User: The target is the YcgL domain-containing protein KSP9073_02626 from Kushneria.

Target sequence: MTPTPLLCQIYKSPRQEEMFLYVDRTRGLDVVPQALLEGFGPPQSIMMMIMTPERTLARVDTARVIEALKEKGYYLQMPPGGDARTRDQAFDVSGGADDQSA

Starting minibinder: SAFFRRNEKEFEEFKALLEAKILGLGVDEREFRRRVRDFARLLARYIRELRRQGRSEAYIDHVKDFKAYILSMLN

Folding the sequences together gives this model.
């Protein structure tokens, strides 16, 4: 069976310079959790492409993006070095009594 | 960026053309290929401007990926 092409809409965050959101165009933004959109800000469409396993992307693993689009309908790319789990590089800086669910 | 704002209409027009092509809405192939080549040149200039301004490498990489994508449609 020929797989259905994944039409991906890519958005830039107006609040986080290096944060990007990949969305299955046929499902749209409705599948993105509201809390995510509140933190992301109004999505700014920057490009659209058919996502295939052969597509080489500089910043993301295409296979992981395709999997997320099929499973959830979106993929959130976090900015480099902005991952909350690496807060102050001491991933869980709990010496100060913060709640660490890790 | 100022470059993007000066060229915003061209960006929006090309995105609409690309969507029409992807959805199979009967775009003229010769015109589409010409528009892809023209827009790829615009993106190359945009990339140079973003670098000159010291803009985010992540954003620049996304623009480069888009340029490579639309050019692949000419093959």
């Amino acid at each position: 069976m020929t797989p259905t092409p994944l039409l991906c809409q890519i958005y830039k965050s107006p609040r986080q310079e290096e944060m990007f959101l990949y969305v299955d165009r046929t499902r749209g933004l409705d599948v993105v959790p509201q809390a995510l959109l509140e933190g992301f800000g109004p999505p700014q469409s920057i490009m659209m492409m058919i996502m295939t396993p052969e597509r080489t992307l500089a910043r993301v693993d295409t296979a992981r993006v395709i999997e997320a689009l099929k499973e959830k309908g979106y993929y959130l790319q976090m900015p480099p070095g902005g991952d909350a789990r690496t807060r102050d590089q001491a991933f869980d800086v709990s010496g100060g009594a913060d709640d660490q669910s890790a | 960026s100022a470059f993007f704002r000066r060229n915003e209409k061209e960006f929006e027009e090309f995105k609409a053309l690309l969507e029409a092509k992807i959805l199979g809405l009967g775009v003229d192939e010769r015109e589409f290929r010409r528009r892809v080549r023209d827009f790829a040149r615009l993106l190359a200039r945009y990339i140079r401007e973003l670098r000159r301004q010291g803009r985010s490498e992540a954003y620049i990489d996304h623009v480069k990926d888009f340029k490579a994508y639309i050019l692949s449609m000419l093959n």

All structures here are computed models, and the binding outcomes are predicted from them rather than measured.

Would K15E with F66T leave the binder binding any differently from the starting design?

Advisor: Yes, more weakly, by prediction. Binder Lys15 hydrogen-bonds to the backbone of target Ser45, and binder Phe66 rests against target Met47. The mutations reverse a charge and remove an aromatic ring, but the variant cannot be placed reliably, and either could be responsible. The starting sequence remains the working design.

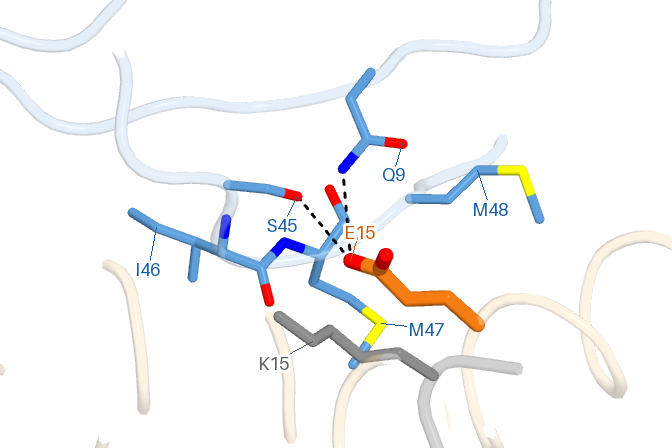
K15E near target Ser45, Ile46 and Met47, with the old side chain gray, the new one orange and target residues blue. Dashes in these pictures mark polar contacts in a single prediction; a bond that most other predictions lack is treated as absent in the text.

User: Would K15G with E57A be a gain or a loss for binding?

Advisor: A predicted loss. Binder Glu57 only grazes target Arg59, while glycine in place of binder Lys15 may loosen the first helix beside target Ser45. With two mutations and no dependable pose, that is only an inference.

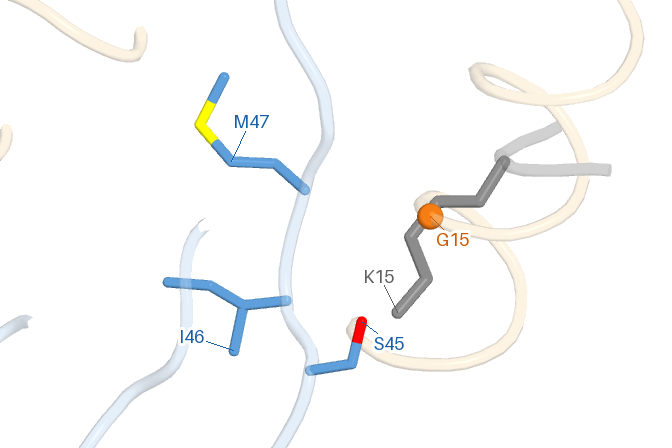
K15G beside target Ser45, Ile46 and Met47.

User: In your view, is L18Y a gain or a loss?

Advisor: Seemingly a loss, as modelled. Leu18, on the binder's first helix, lies against target Met48. Tyrosine's larger ring and polar hydroxyl may fit this greasy spot poorly, though its placement is uncertain.

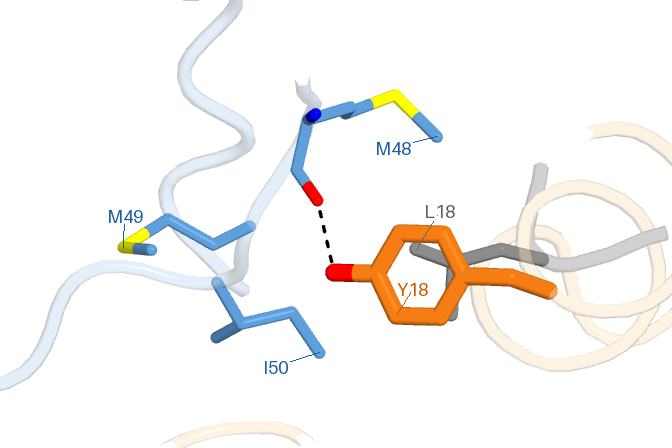
L18Y beside target Met48, Met49 and Ile50.

User: Does D65Q strengthen the binder's hold?

Advisor: No, predicted binding gets much weaker. Asp65, on the binder's third helix, touches target Leu57 and hydrogen-bonds to the backbone of target Ala58. A short carboxylate suits a backbone NH, and the longer, neutral glutamine may miss that geometry. No trustworthy pose is available to check this.

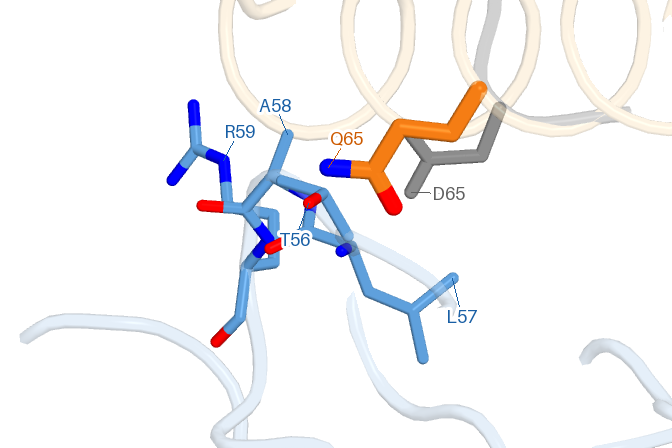
D65Q laid onto the earlier pose, near target Leu57, Ala58 and Arg59.

User: Would E57M with Y69Q bind any differently from the working design?

Advisor: Yes, it is expected to bind more weakly. Binder Tyr69 lies against target Met49, Ile50 and Arg55 and hydrogen-bonds to that isoleucine's backbone. Losing the ring plausibly costs more than replacing the binder's peripheral Glu57, but the trial does not separate them, and the new contacts are unresolved.

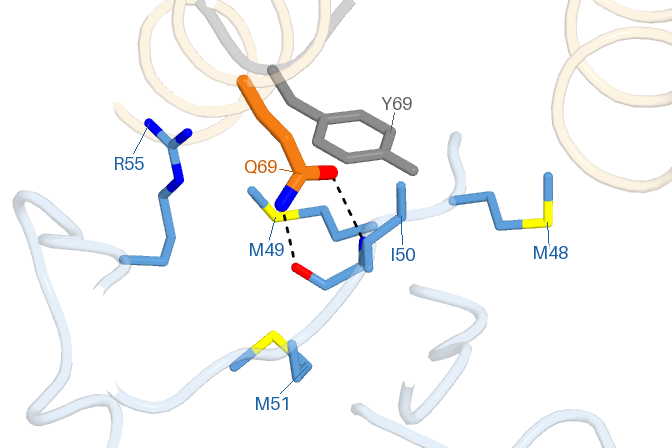
Y69Q beside target Met49, Ile50 and Arg55.

User: Would D65A be a gain or a loss?

Advisor: A large predicted loss. Alanine's methyl group cannot replace the hydrogen bond from binder Asp65 to target Ala58. Although the variant has no settled pose, this and the glutamine result suggest that both reach and polar chemistry matter.

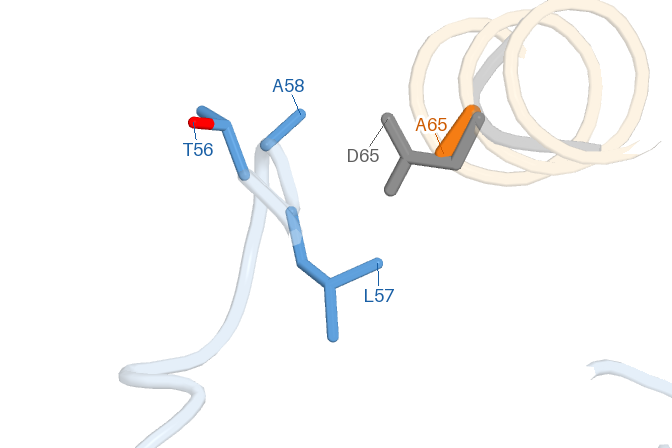
D65A laid onto the earlier pose, near target Thr56, Leu57 and Ala58.

User: Do you read H62Q as a gain or a loss?

Advisor: Seemingly a large loss in predicted binding. His62, on the binder's third helix, presses against target Phe20 and Arg59 and hydrogen-bonds to target Tyr22 and Gln77. Glutamine can also form hydrogen bonds, so the missing ingredient may be the ring's packing surface. Its own contacts cannot be assigned reliably.

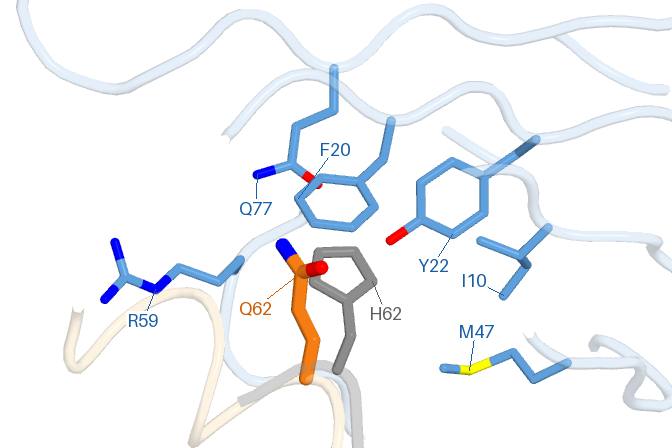
H62Q laid onto the earlier pose, among target Phe20, Tyr22, Arg59 and Gln77.

User: Does D61S tighten the hold on the target?

Advisor: No, computed binding gets far weaker. Binder Asp61 sits against target Ala58 and Arg59, forming a salt bridge with the arginine. The variant's position is uncertain, but serine is shorter and uncharged, so losing that pairing is a likely cause.

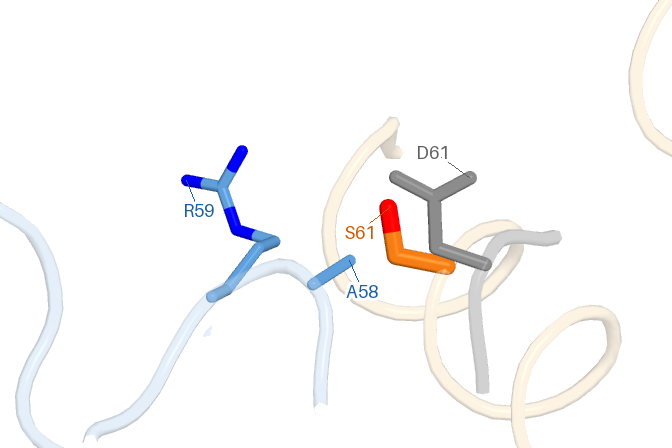
D61S beside target Ala58 and Arg59.

User: Would R55E with Y59L change how well it binds?

Advisor: No, predicted binding is essentially the same. The binder's loop residue Arg55 forms a salt bridge with target Glu17, whereas glutamate finds no lasting partner. Leucine at binder position 59 keeps tyrosine's contacts with target Lys12 and Phe20 but drops Ile46. The lost contacts seem dispensable in this setting, and neither mutation is carried forward.

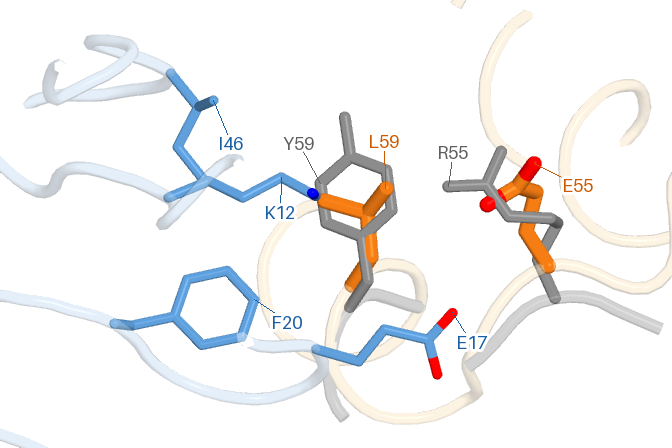
Y59L and R55E near target Lys12, Glu17, Phe20 and Ile46.

User: Would H62I be a gain or a loss?

Advisor: A large predicted gain. Binder Ile62 gives up histidine's hydrogen bonds to target Tyr22 and Gln77, keeps target Phe20 and reaches target Met47. Since polar glutamine fares badly here, the site appears to reward nonpolar packing above hydrogen bonding. H62I enters the working design.

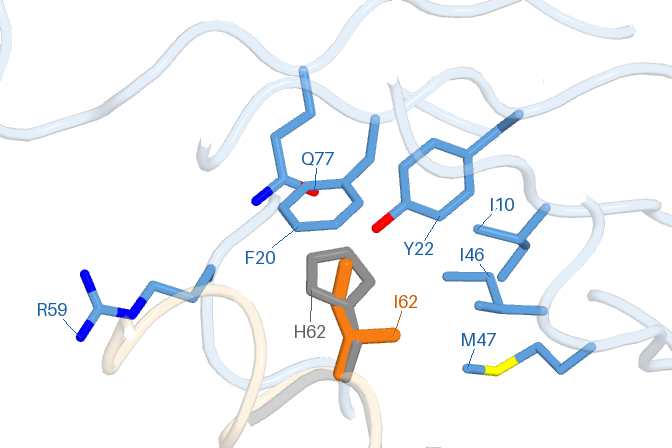
H62I among target Phe20, Tyr22, Met47 and Gln77.

User: How do you judge I22V with I62H, gain or loss?

Advisor: Seemingly a loss, by prediction. Binder His62 recovers its hydrogen bonds but loses target Met47. On the binder's first helix, Ile22 touches target Leu7, Met48 and Ile50, while the smaller valine touches Pro5 and Ile50. Undoing the previous gain probably explains the decline, leaving valine's own effect unclear. The working design keeps both isoleucines.

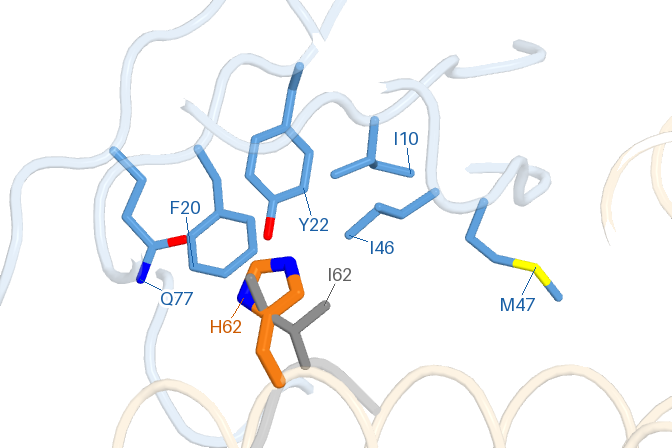
I62H among target Phe20, Tyr22, Met47 and Gln77.

User: Does K15V with M73F strengthen binding?

Advisor: Yes, it greatly strengthens predicted binding. Binder Lys15 by now only brushes target Ser45 and Ile46, whereas valine settles against the target strand at Ile46, Met47 and Met48. Binder position 73 makes no consistent contact before or after. The pose shifts, bringing binder Phe4 onto target Lys12 and Gln44 and separating binder Ile62 from target Met47. A hydrophobic valine on a hydrophobic strand is the likelier explanation, though it is not tested alone. Both mutations are kept.

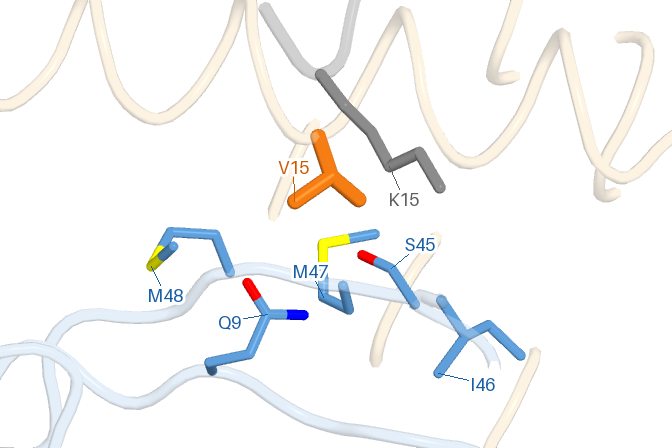
K15V beside target Ser45, Ile46, Met47 and Met48.

User: Would E12Y with D65V bind any differently from this working design?

Advisor: Yes, far more weakly in the model. Binder position 12 merely skims target Ser45 with either side chain. Binder Val65 touches target Arg55 and Ala58 but lacks aspartate's hydrogen bond to the Ala58 backbone. That fits the earlier losses at this position, although the tyrosine may contribute.

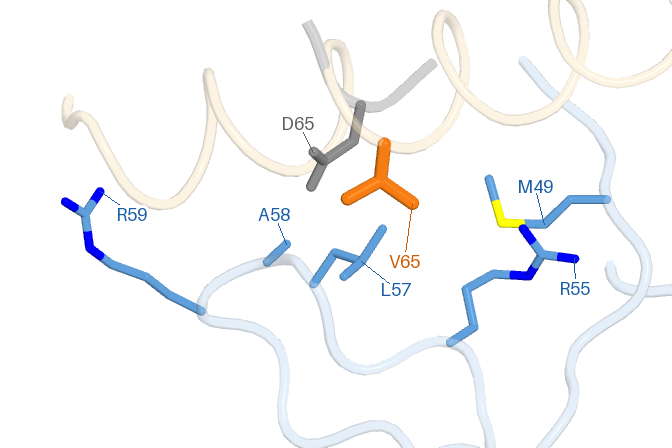
D65V near target Arg55, Leu57 and Ala58.

User: Would E10K with E19F be a gain or a loss?

Advisor: A predicted gain. Binder Glu19 forms a salt bridge with target Arg25 and touches target Met48, while phenylalanine instead covers target Pro5 and Ile50, nonpolar partners suited to a ring. Binder position 10 has no stable contact either way. The pose shifts again, moving binder Phe4 onto target Ser45 and Met47 and giving binder Ser1 a backbone hydrogen bond with that serine. Credit cannot be divided, and both mutations join the working design.

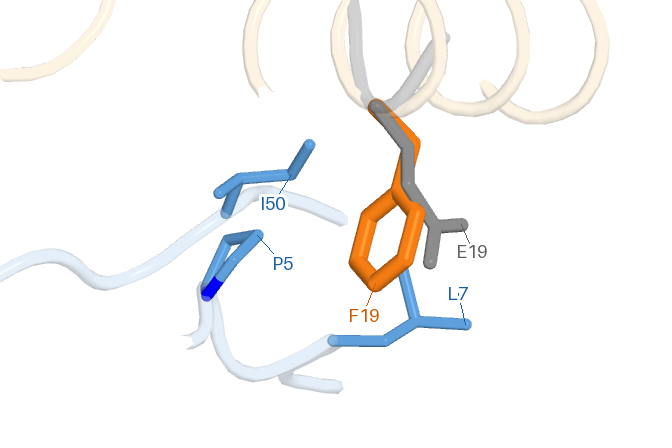
E19F near target Pro5, Leu7 and Ile50, with the old binder laid onto the new pose.

User: Is A58H with Y69N a gain or a loss, in your view?

Advisor: Seemingly a large loss, as computed. Binder Ala58 nestles among target Glu18, Phe20 and Arg59, where histidine may be too bulky. Binder Tyr69 leans on target Arg55, which the shorter asparagine might not reach. The variant has no reliable pose to distinguish these possibilities.

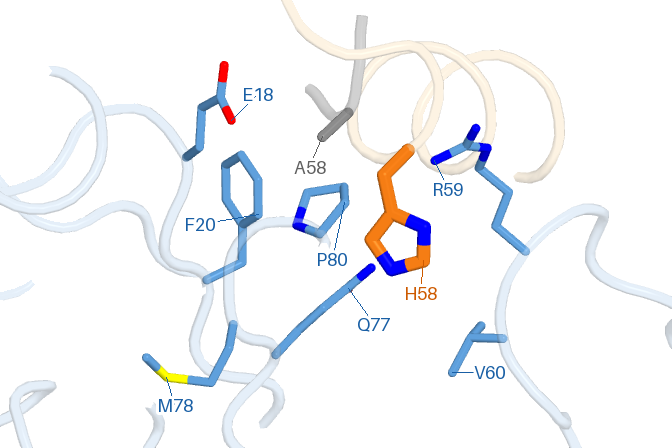
A58H among target Glu18, Phe20 and Arg59.

User: Does F4G with E12K strengthen the hold?

Advisor: No, predicted binding becomes much weaker. Binder Phe4 now spans the target strand from Ser45 to Met48, and binder Glu12 touches target Met48 and forms a salt bridge with target Arg25. Glycine removes the ring, and lysine could repel the arginine. Either might be costly, but the new arrangement is undetermined.

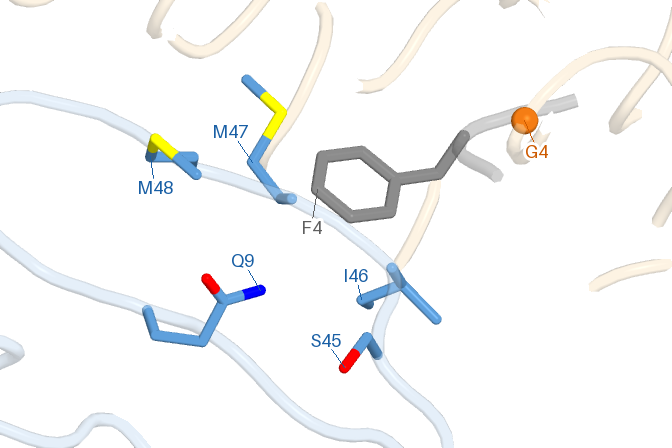
F4G laid onto the earlier pose, beside target Ser45, Ile46, Met47 and Met48.

User: Would L18R leave binding any different?

Advisor: Yes, it is predicted to be far weaker. Both side chains touch target Ile50, so that contact alone does not explain it. Elsewhere, binder Tyr69 gains target Met49 and Ile50, but binder Ser1 loses its bond to target Ser45, and binder Phe4 leaves target Ser45 and Met48. As with tyrosine earlier, a larger, more polar residue may unsettle the first helix on this nonpolar surface.

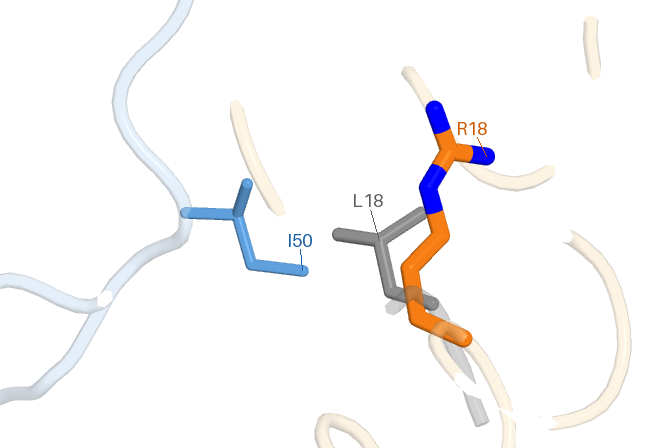
L18R beside target Ile50.

User: Would R55H with D65V be a gain or a loss?

Advisor: A large predicted loss. Binder Arg55 pairs with target Glu17, despite lying near the like-charged target Lys12, and binder Asp65 engages target Arg55, Leu57 and Ala58. Neither replacement keeps a steady contact, and the pose shifts. Given the earlier trials, losing aspartate is the stronger suspect. Neither mutation is kept.

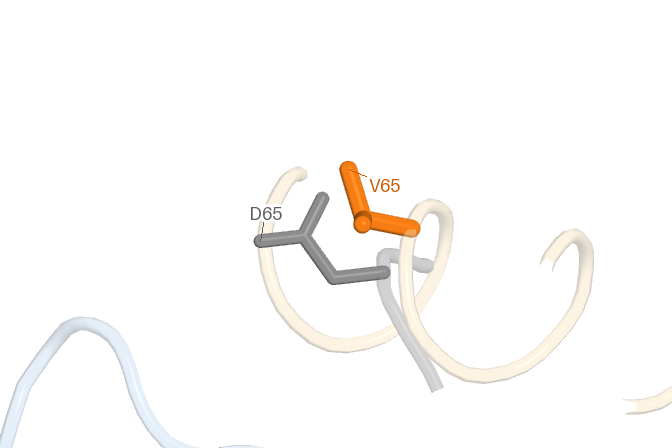
D65V with the old binder laid onto the new pose and no target residue close enough to draw.

User: Which design is best overall?

Advisor: The working design carrying E10K, K15V, E19F, H62I and M73F. It is predicted to bind far better than the start, and its interface is modelled with confidence.

Final sequence: SAFFRRNEKKFEEFVALLFAKILGLGVDEREFRRRVRDFARLLARYIRELRRQGRSEAYIDIVKDFKAYILSFLN

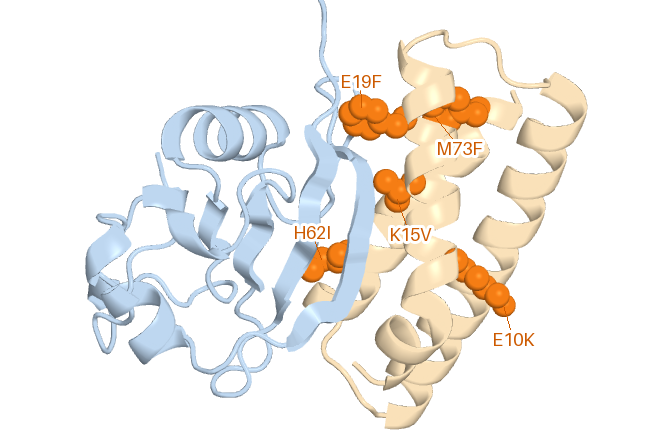
The whole final complex, with the target pale blue, the binder pale orange and side chains that differ from the start as orange spheres.

User: What does this target want from a binder?

Advisor: The predictions favor hydrophobic coverage of the target strand from Ile46 to Ile50 and of nearby Pro5. Binder Phe4, Phe11, Val15, Leu18, Phe19 and Ile22 supply it from the first helix, and Phe66 from the third. At binder position 62, facing target Ile10, Phe20 and Met47, they favor nonpolar isoleucine over histidine or glutamine.

They also favor two short acidic side chains beside that surface: binder Asp61 for target Arg59, and binder Asp65 for the backbone of target Ala58. On the binder, an aromatic Phe4, an acidic Glu12, a small Ala58 and an aromatic Tyr69 look worth keeping, though that evidence, like the case for Val15 and Phe19, comes from paired mutations. Binder positions 55 and 59 appear more tolerant, at least in the starting design.

The predictions argue against replacing either aspartate, putting bulky polar or charged residues at binder position 18, or giving up nonpolar packing at binder position 62 for the sake of hydrogen bonds.